# Fitting a nanobody to a cyanobacterial glyoxalase-family protein

A site that mixes exposed hydrophobic side chains with charged groups and open backbone poses a double problem. A binder must cover the nonpolar surface closely, yet offer a partner to the polar groups that it strips of water. The target here, a glyoxalase/bleomycin resistance protein/dioxygenase from Cyanophyceae, presented such a site.

Target sequence: MHHVSIRTADIFRSIAFYGLLGFEVEERFTTGMTLACWLAGALGRIELIQIPEPKPAPDAWLDEHYTGYYHTSFLVDDVAATVERLAAAGVPVLLEPRPQQIGERTYMVAFIVDPDGLPIELLAAA

Starting nanobody (VHH): QVQLQESGGGLVQAGGSLRLSCAASGQISSNYVMGWFRQAPGKEREFVALISLKDGIPYYADSVQGRFTISRDNAETTVYLQMNSLKPEDTAVYYCAAYKRPETPTEKLEYYWGQGTQVTVSS

A model of the two together, with the target as the first chain:
């Protein structure tokens, strides 16, 4: 897998946000009047595409009946510390850090929201 | 509510340099993006470079990467485009552009445009 592609209303705000998660701009490019970039992280790449007439995405966090992409998940060293740092930077928190059994293992889990309202899971092995 | 005034265009030989300026006035703030588009005769207006006034992060079209440098002077609300190693295919009317960064994920992005300045690169 090369990247996940995300449409955003403001690419500068999204670049800054994903920077808080350890992503850095790898390449900036354009198509017509559309700004785009690739952000490289430890385990993957995000593509951001700025769109000029954005519409709200379906709210998959509030309505479990939507199919399609739901959230991305990022492995972090310490979920509680990461959430505290992100909240101090003004990032909204959807689910406070808590233990969660996923299959046979227990993880620490939290959810935050990206600048365009997309859910992001933070995950650490318990 | 934003007025943009370009200057610095002209005629230059291939391999030469020019520096464009765009001064903004009106209801403009650091939460704006400013930069340049260009339009050659018979072609669509195309992106050249943009810079966020707040953080100075630039974007360049592939065709100008490494040859053009966009910079800002927030004290005068002015952006500059340093154009080096000019080629005949850079010949176009260069338009200053600006837009306010949206505050919500559903806010429409709308460009303000300058009048344009001619850049002609002779071979």
């Amino acid at each position: 897998m090369h990247h996940v592609s995300i449409r955003t209303a403001d690419i500068f705000r999204s670049i800054a946000f994903y920077g808080l998660l350890g992503f850095e701009v790898e390449e900036r490019f354009t198509t017509g009047m559309t700004l785009a970039c690739w952000l490289a992280g430890a385990l993957g790449r995000i593509e951001l595409i700025q769109i000029p007439e954005p519409k709200p995405a379906p709210d998959a966090w509030l309505d479990e009946h939507y199919t399609g992409y739901y959230h991305t998940s990022f492995l972090v060293d310490d979920v509680a510390a990461t959430v505290e740092r992100l909240a101090a930077a003004g990032v909204p928190v959807l689910l406070e850090p808590r233990p969660q059994q996923i299959g046979e293992r227990t993880y620490m889990v939290a959810f935050i929201v990206d600048p365009d309202g997309l859910p992001i899971e933070l995950l650490a092995a318990a | 509510q934003v007025q943009l005034q370009e200057s610095g265009g002209g005629l230059v030989q291939a391999g030469g340099s020019l520096r464009l300026s765009c001064a903004a006035s009106g209801q403009i703030s650091s939460n704006y993006v400013m930069g340049w588009f260009r339009q050659a005769p018979g072609k669509e207006r195309e992106f050249v470079a943009l810079i966020s006034l707040k953080d100075g992060i630039p974007y360049y079209a592939d065709s100008v990467q490494g040859r053009f440098t966009i910079s800002r002077d927030n004290a005068e609300t002015t952006v500059y485009l340093q154009m080096n190693s000019l080629k005949p295919e850079d010949t176009a009317v260069y338009y200053c552009a600006a837009y306010k960064r949206p505050e919500t994920p559903t806010e429409k992005l709308e460009y303000y445009w300058g009048q344009g300045t001619q850049v002609t690169v002779s071979s």

Residues are numbered sequentially along each chain, not by an antibody scheme. All structures and outcomes described here were computed predictions, and none was measured in an experiment.

On the target, a helix carried the hydrophobic I11, F12 and I15 alongside the basic R13, with the acidic D10 in the loop just before it. The starting nanobody met target F12 with its CDR1 and CDR2 loops, target D10 and R13 with CDR3, and target T30, M33 and L35 with its framework. Each round edited the best nanobody so far, called the current lead.

## Round 1: T104Y

The edit put a large aromatic residue in place of CDR3 T104, which only grazed target A9 and R13. Predicted binding was essentially unchanged, and the starting design remained the current lead. The tyrosine merely brushed target A9, so its extra surface probably found little to cover.

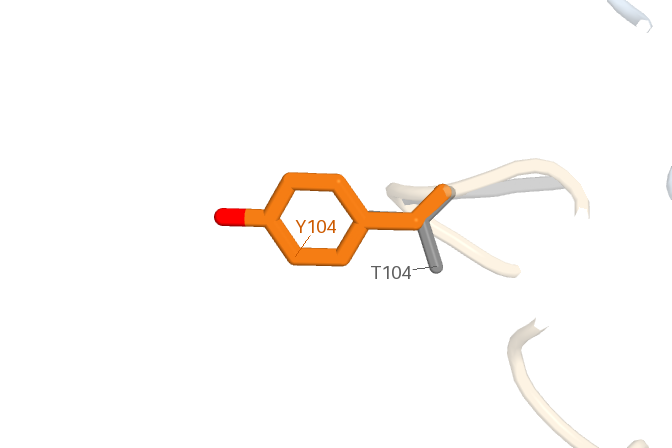
The T104Y edit, with the old side chain gray and the new one orange; target residues, blue in close-ups, were too distant to be drawn here. These views use one predicted model apiece and draw its polar contacts as dashes; the text follows the consensus of the predictions, so the two can differ.

## Round 2: R101I and T106S

Both edits lay in CDR3, where R101 rested against target D10 and formed a salt bridge with it, and T106 lay on target P56. The pair was predicted to be neutral and was not kept.

I101 leaned on target R13, while S106 had no lasting contact. Elsewhere, binder I57 reached target I15 and binder Y99 lost its hydrogen bond to target Q50, among other shifts. New contacts may have roughly paid for the lost ones, including the salt bridge.

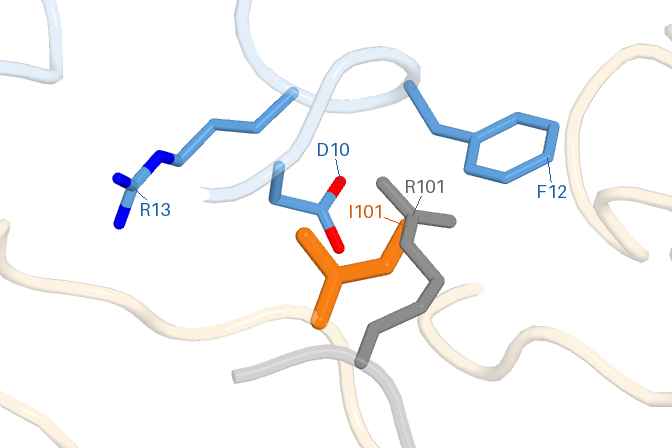
The R101I edit beside target D10, F12 and R13.

## Round 3: P102L and T104S

In CDR3, P102 sat against target A9 and D10 and hydrogen-bonded through its backbone to target R13, while T104 lay at the fringe of the interface. The variant was predicted to bind far worse and was discarded.

It could not be placed reliably on the target, so no contacts explained the loss. Proline restricts backbone rotation, and its removal may have loosened a loop that had too little other support in this design.

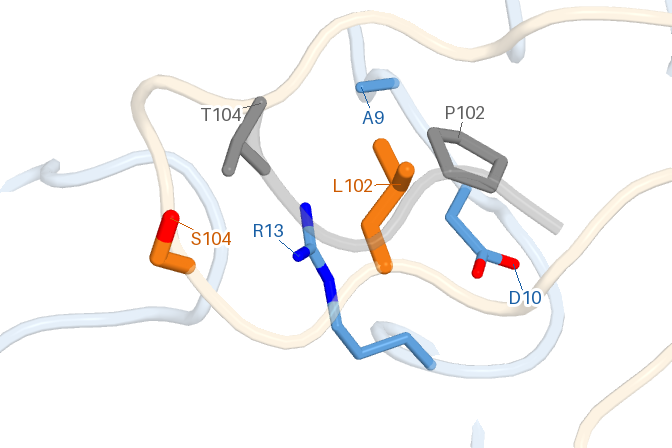
The P102L and T104S edits with target A9, D10 and R13.

## Round 4: T106V

This edit exchanged a hydroxyl for a methyl group on CDR3 T106, which touched target P56. By the score the variant was about level with the current lead, which stayed. Valine touched target K55 as well as P56, but this extra contact was perhaps too peripheral to matter.

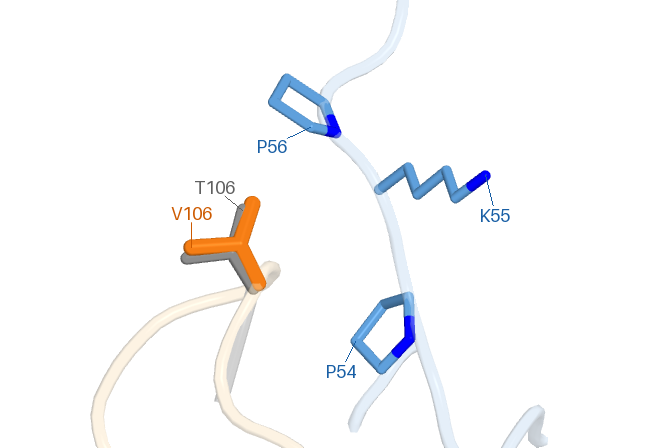
The T106V edit next to target P54, K55 and P56.

## Round 5: V33I and Y111A

Binder V33, in CDR1, pressed against target F12, and binder Y111, in CDR3, against target M33. Enlarging the first and truncating the second greatly reduced predicted binding, and both edits were dropped.

No dependable complex emerged. Crowding at target F12 and loss of the tyrosine ring were both plausible causes, and this round could not separate them.

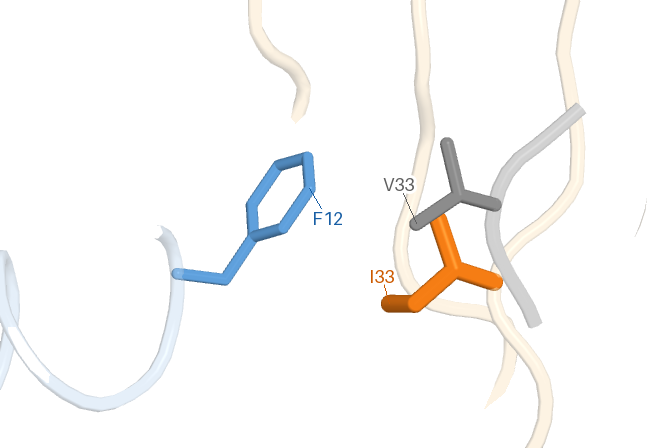
The V33I edit with target F12.

## Round 6: Y59F and R101I

CDR2 Y59 lay among target I11, F12, R28 and L35, and CDR3 R101 held its salt bridge to target D10. The variant was predicted to bind better and became the current lead, carrying both edits forward.

F59 kept the tyrosine's neighbours and added target I15 and C37, while I101 again met target R13. Nearby, binder L50 moved from target L35 to F12, and binder I57 from target F12 to I15. Burying a hydroxyl without a partner is costly, so removing it may have let the ring settle into this largely nonpolar patch. The neutral showing of R101I in round 2 pointed toward Y59F as the cause, although neither edit was tested alone.

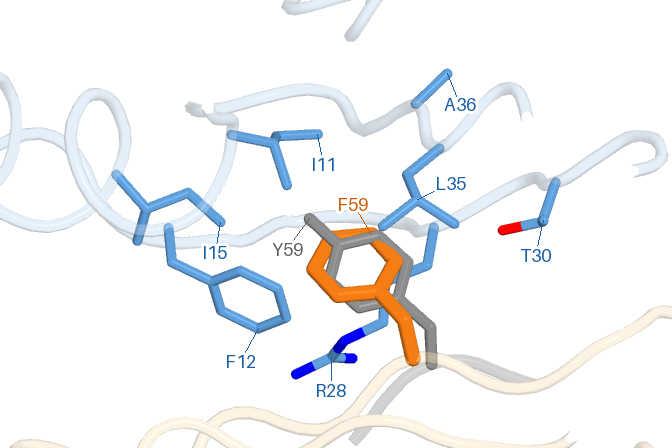
The Y59F edit among target I11, F12, I15, R28 and L35.

## Round 7: L50I, I101K and P102Y

In the current lead, CDR2 L50 contacted target F12, while CDR3 I101 and P102 contacted target R13 and D10, respectively. Together the edits were predicted to be strongly deleterious, and none was retained.

The variant's position on the target was uncertain. A lysine near target R13 might have been repelled, or the tyrosine or the β-branched isoleucine might have fitted poorly.

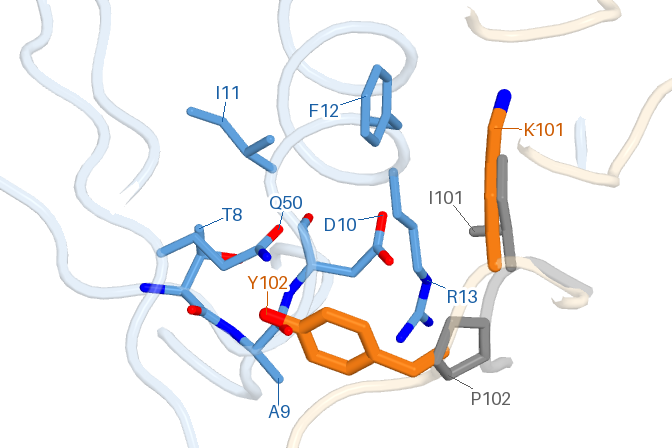
The P102Y and I101K edits, with the variant laid onto the earlier design's pose, near target A9, D10, F12 and R13.

## Round 8: I101A

This edit cut CDR3 I101, which lay along target R13, down to a methyl side chain. The result was far inferior by the score, so isoleucine stayed.

Alanine made only glancing contact with target D10. The rest of the interface shifted too, with binder L50 leaving target F12 and binder I57 leaving target I15. Position 101 apparently needed enough side chain to engage the target, as arginine had done through charge and isoleucine through packing.

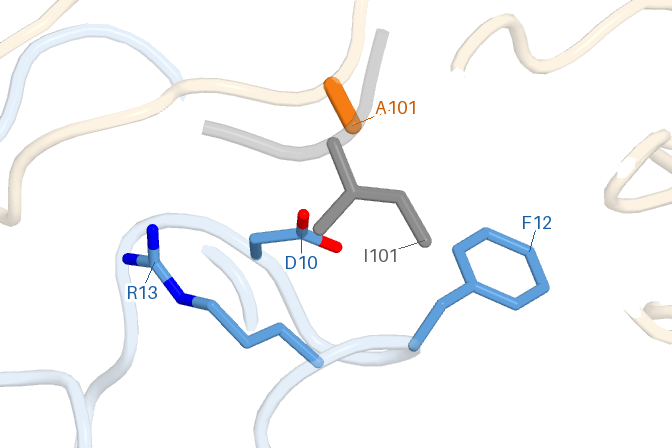
The I101A edit beside target D10, F12 and R13.

## Round 9: L50M and D55G

Both edits fell in CDR2, where L50 rested on target F12 and D55 skimmed target I15. Predicted binding was sharply reduced, and the current lead stood.

Methionine only brushed target F12 and L35, glycine made no persistent contact, and binder I57 lost target I15. A more flexible side chain and a more flexible backbone could each have loosened the fit against the helix.

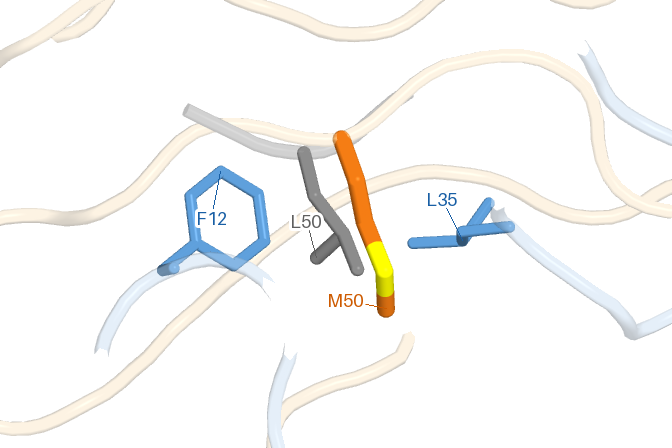
The L50M edit with target F12 and L35.

## Round 10: F59P and I101V

Binder F59 covered target I11, F12, I15, R28, L35 and C37, and binder I101 touched target R13. This variant was predicted to bind far worse and was set aside.

There was no trustworthy structure of the complex to inspect. Proline lacks both the aromatic ring and a backbone NH, making it a likely culprit, but the shorter side chain at 101 may also have contributed.

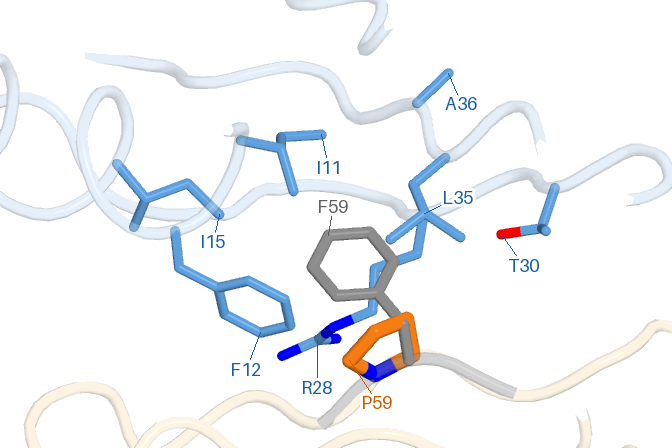
The F59P edit, with the variant laid onto the earlier design's pose, among target I11, F12, I15, R28 and L35.

## Round 11: L50V and I57N

In CDR2, L50 met target F12, and I57 met target I15 and V25. The combination was predicted to be highly deleterious and was not carried forward.

The modelling settled on no clear arrangement. Shortening one hydrophobic side chain and making the other polar probably left a poorer match for this nonpolar surface.

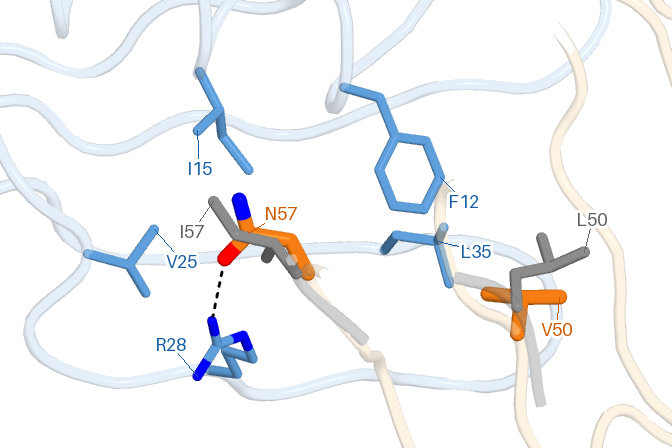
The I57N and L50V edits with target F12, I15, V25, R28 and L35.

## Round 12: P58A, F59M and L109E

The backbone of CDR2 P58 hydrogen-bonded to target R28, its neighbour F59 occupied the hydrophobic patch, and CDR3 L109 lightly touched target D10. By the score the variant was far inferior, and it was rejected.

Without a credible placement, the cause remained open. Glutamate could have been repelled by target D10, while CDR2 lost both a rigid proline and a flat aromatic ring.

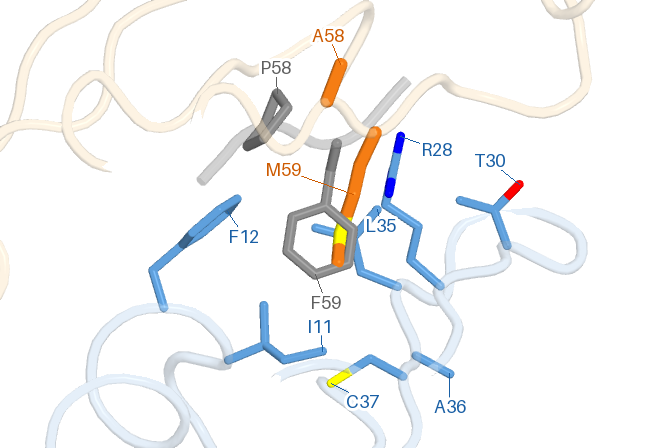
The F59M and P58A edits near target I11, F12, R28, L35 and C37.

## Round 13: L109R

The edit introduced a positive charge at CDR3 L109, which had scarcely reached target D10. Predicted binding was improved, and this variant became the current lead.

R109 formed a salt bridge with target D10 and a hydrogen bond to the backbone of target A9. Backbone hydrogen bonds also appeared from binder Y60 to target T30 and from binder T104 to target R13. Arginine's long reach and hydrogen-bond donors likely suited an acidic spot that leucine could not use.

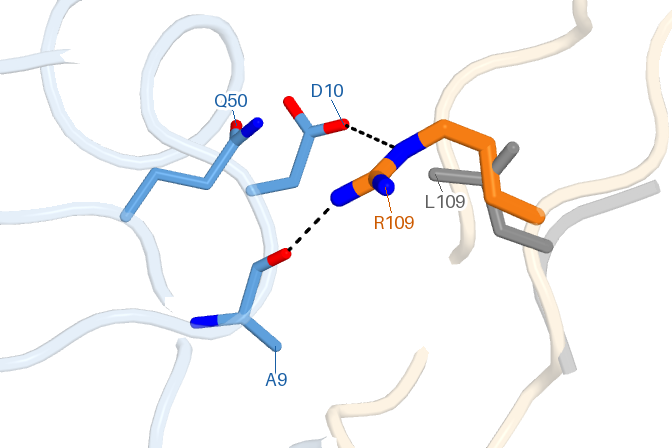
The L109R edit with target A9, D10 and Q50.

## Round 14: Y99R, P102L and T104S

All the edits lay in CDR3. Y99 touched and hydrogen-bonded to target D10, P102 also lay against that aspartate, and the backbones of P102 and T104 hydrogen-bonded to target R13. The set was predicted to be beneficial and passed into the current lead.

R99 took over the salt bridge to target D10. Binder R109 gave it up, instead lying against target Q50 and adding hydrogen bonds to the backbone of target I51 and P52. L102 covered target A9 and D10, with backbone hydrogen bonds to target D10 and R13, whereas S104 only grazed R13.

P102L and T104S had been strongly deleterious in round 3, so context mattered. The arginines may now have anchored the loop well enough to make proline dispensable, though no single edit could be credited.

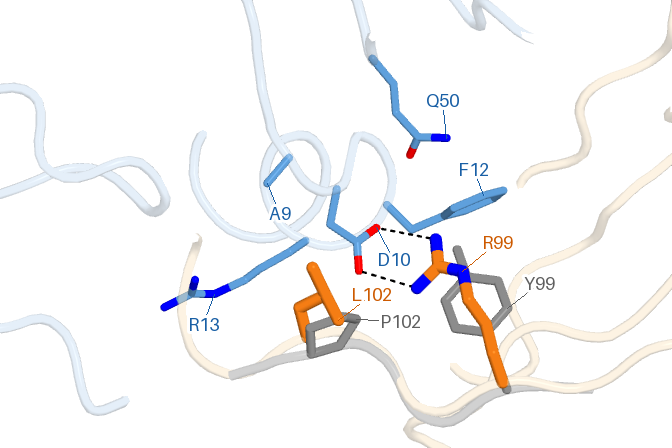
The P102L and Y99R edits beside target A9, D10, F12, R13 and Q50.

## Round 15: S52M, I101H and R109H

CDR2 S52 touched target F12, and CDR3 I101 touched target R13. Binder R109 lay on target Q50 and bonded to the target backbone at A9, I51 and P52. Predicted binding was greatly reduced, and the edits were dropped.

M52 still met target F12, but H101 only skimmed target D10 and R13. H109 kept target A9 and Q50 while losing I51 and P52. Histidine, shorter than arginine and mostly uncharged, probably could not span the same backbone groups, although the other edits may have shared the blame.

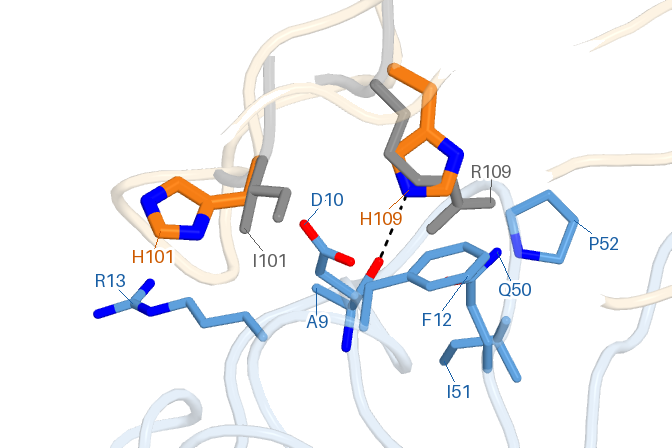
The R109H and I101H edits with target A9, D10, R13, Q50, I51 and P52.

## Round 16: L50K and R109Y

These edits replaced binder L50, which sat on target F12, and binder R109, which linked target A9 to the stretch from Q50 to P52. The variant was predicted to bind far worse and was not adopted.

The nanobody was modelled on a different surface, where K50 formed salt bridges with target E84 and E96, and Y109 lay against target A87, G90, V91 and P92. A charge beside target F12, together with the loss of arginine's hydrogen bonds, may have made the original site unfavorable.

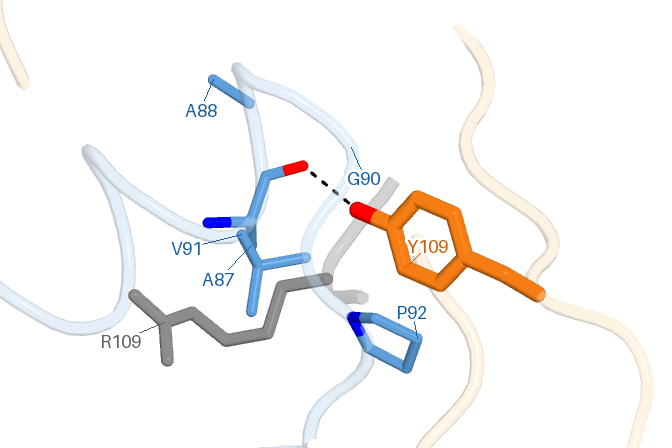
The R109Y edit, with the old binder laid onto the new pose, near target A87, A88, G90, V91 and P92.

## The final design and what the target wants

The best design came from round 14 and carried Y59F, Y99R, R101I, P102L, T104S and L109R. It was predicted to bind far better than the starting nanobody, and its interface was modelled with confidence.

Final sequence: QVQLQESGGGLVQAGGSLRLSCAASGQISSNYVMGWFRQAPGKEREFVALISLKDGIPFYADSVQGRFTISRDNAETTVYLQMNSLKPEDTAVYYCAARKILESPTEKREYYWGQGTQVTVSS

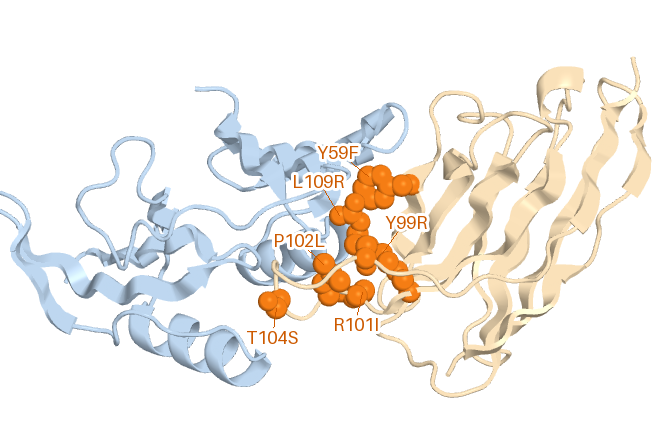
The whole final complex, with the target pale blue, the binder pale orange and the side chains that differ from the start as orange spheres.

The predictions favored a close, largely nonpolar cover for the target patch around I11, F12 and I15. Phenylalanine at binder position 59 was central, supported by binder V33, L50, S52 and I57. Beside them, the backbone of binder P58 held target R28, and framework F37 and F47 covered target M33, T30 and L35.

Around target D10, the predictions favored long, positively charged hydrogen-bond donors: arginine at binder position 99 for the carboxylate, and at 109 for the nearby target backbone. Binder position 101 called for a substantial side chain, such as isoleucine against target R13. Leucine at 102 was accepted only alongside other changes, while single edits at 104 and 106 made little difference.

The clearest thing to avoid was alanine at binder position 101. On the weaker evidence of combined edits, the predictions also disfavored losing the aromatic ring at 59, replacing leucine at 50, making 57 polar, or putting glutamate, histidine or tyrosine at 109.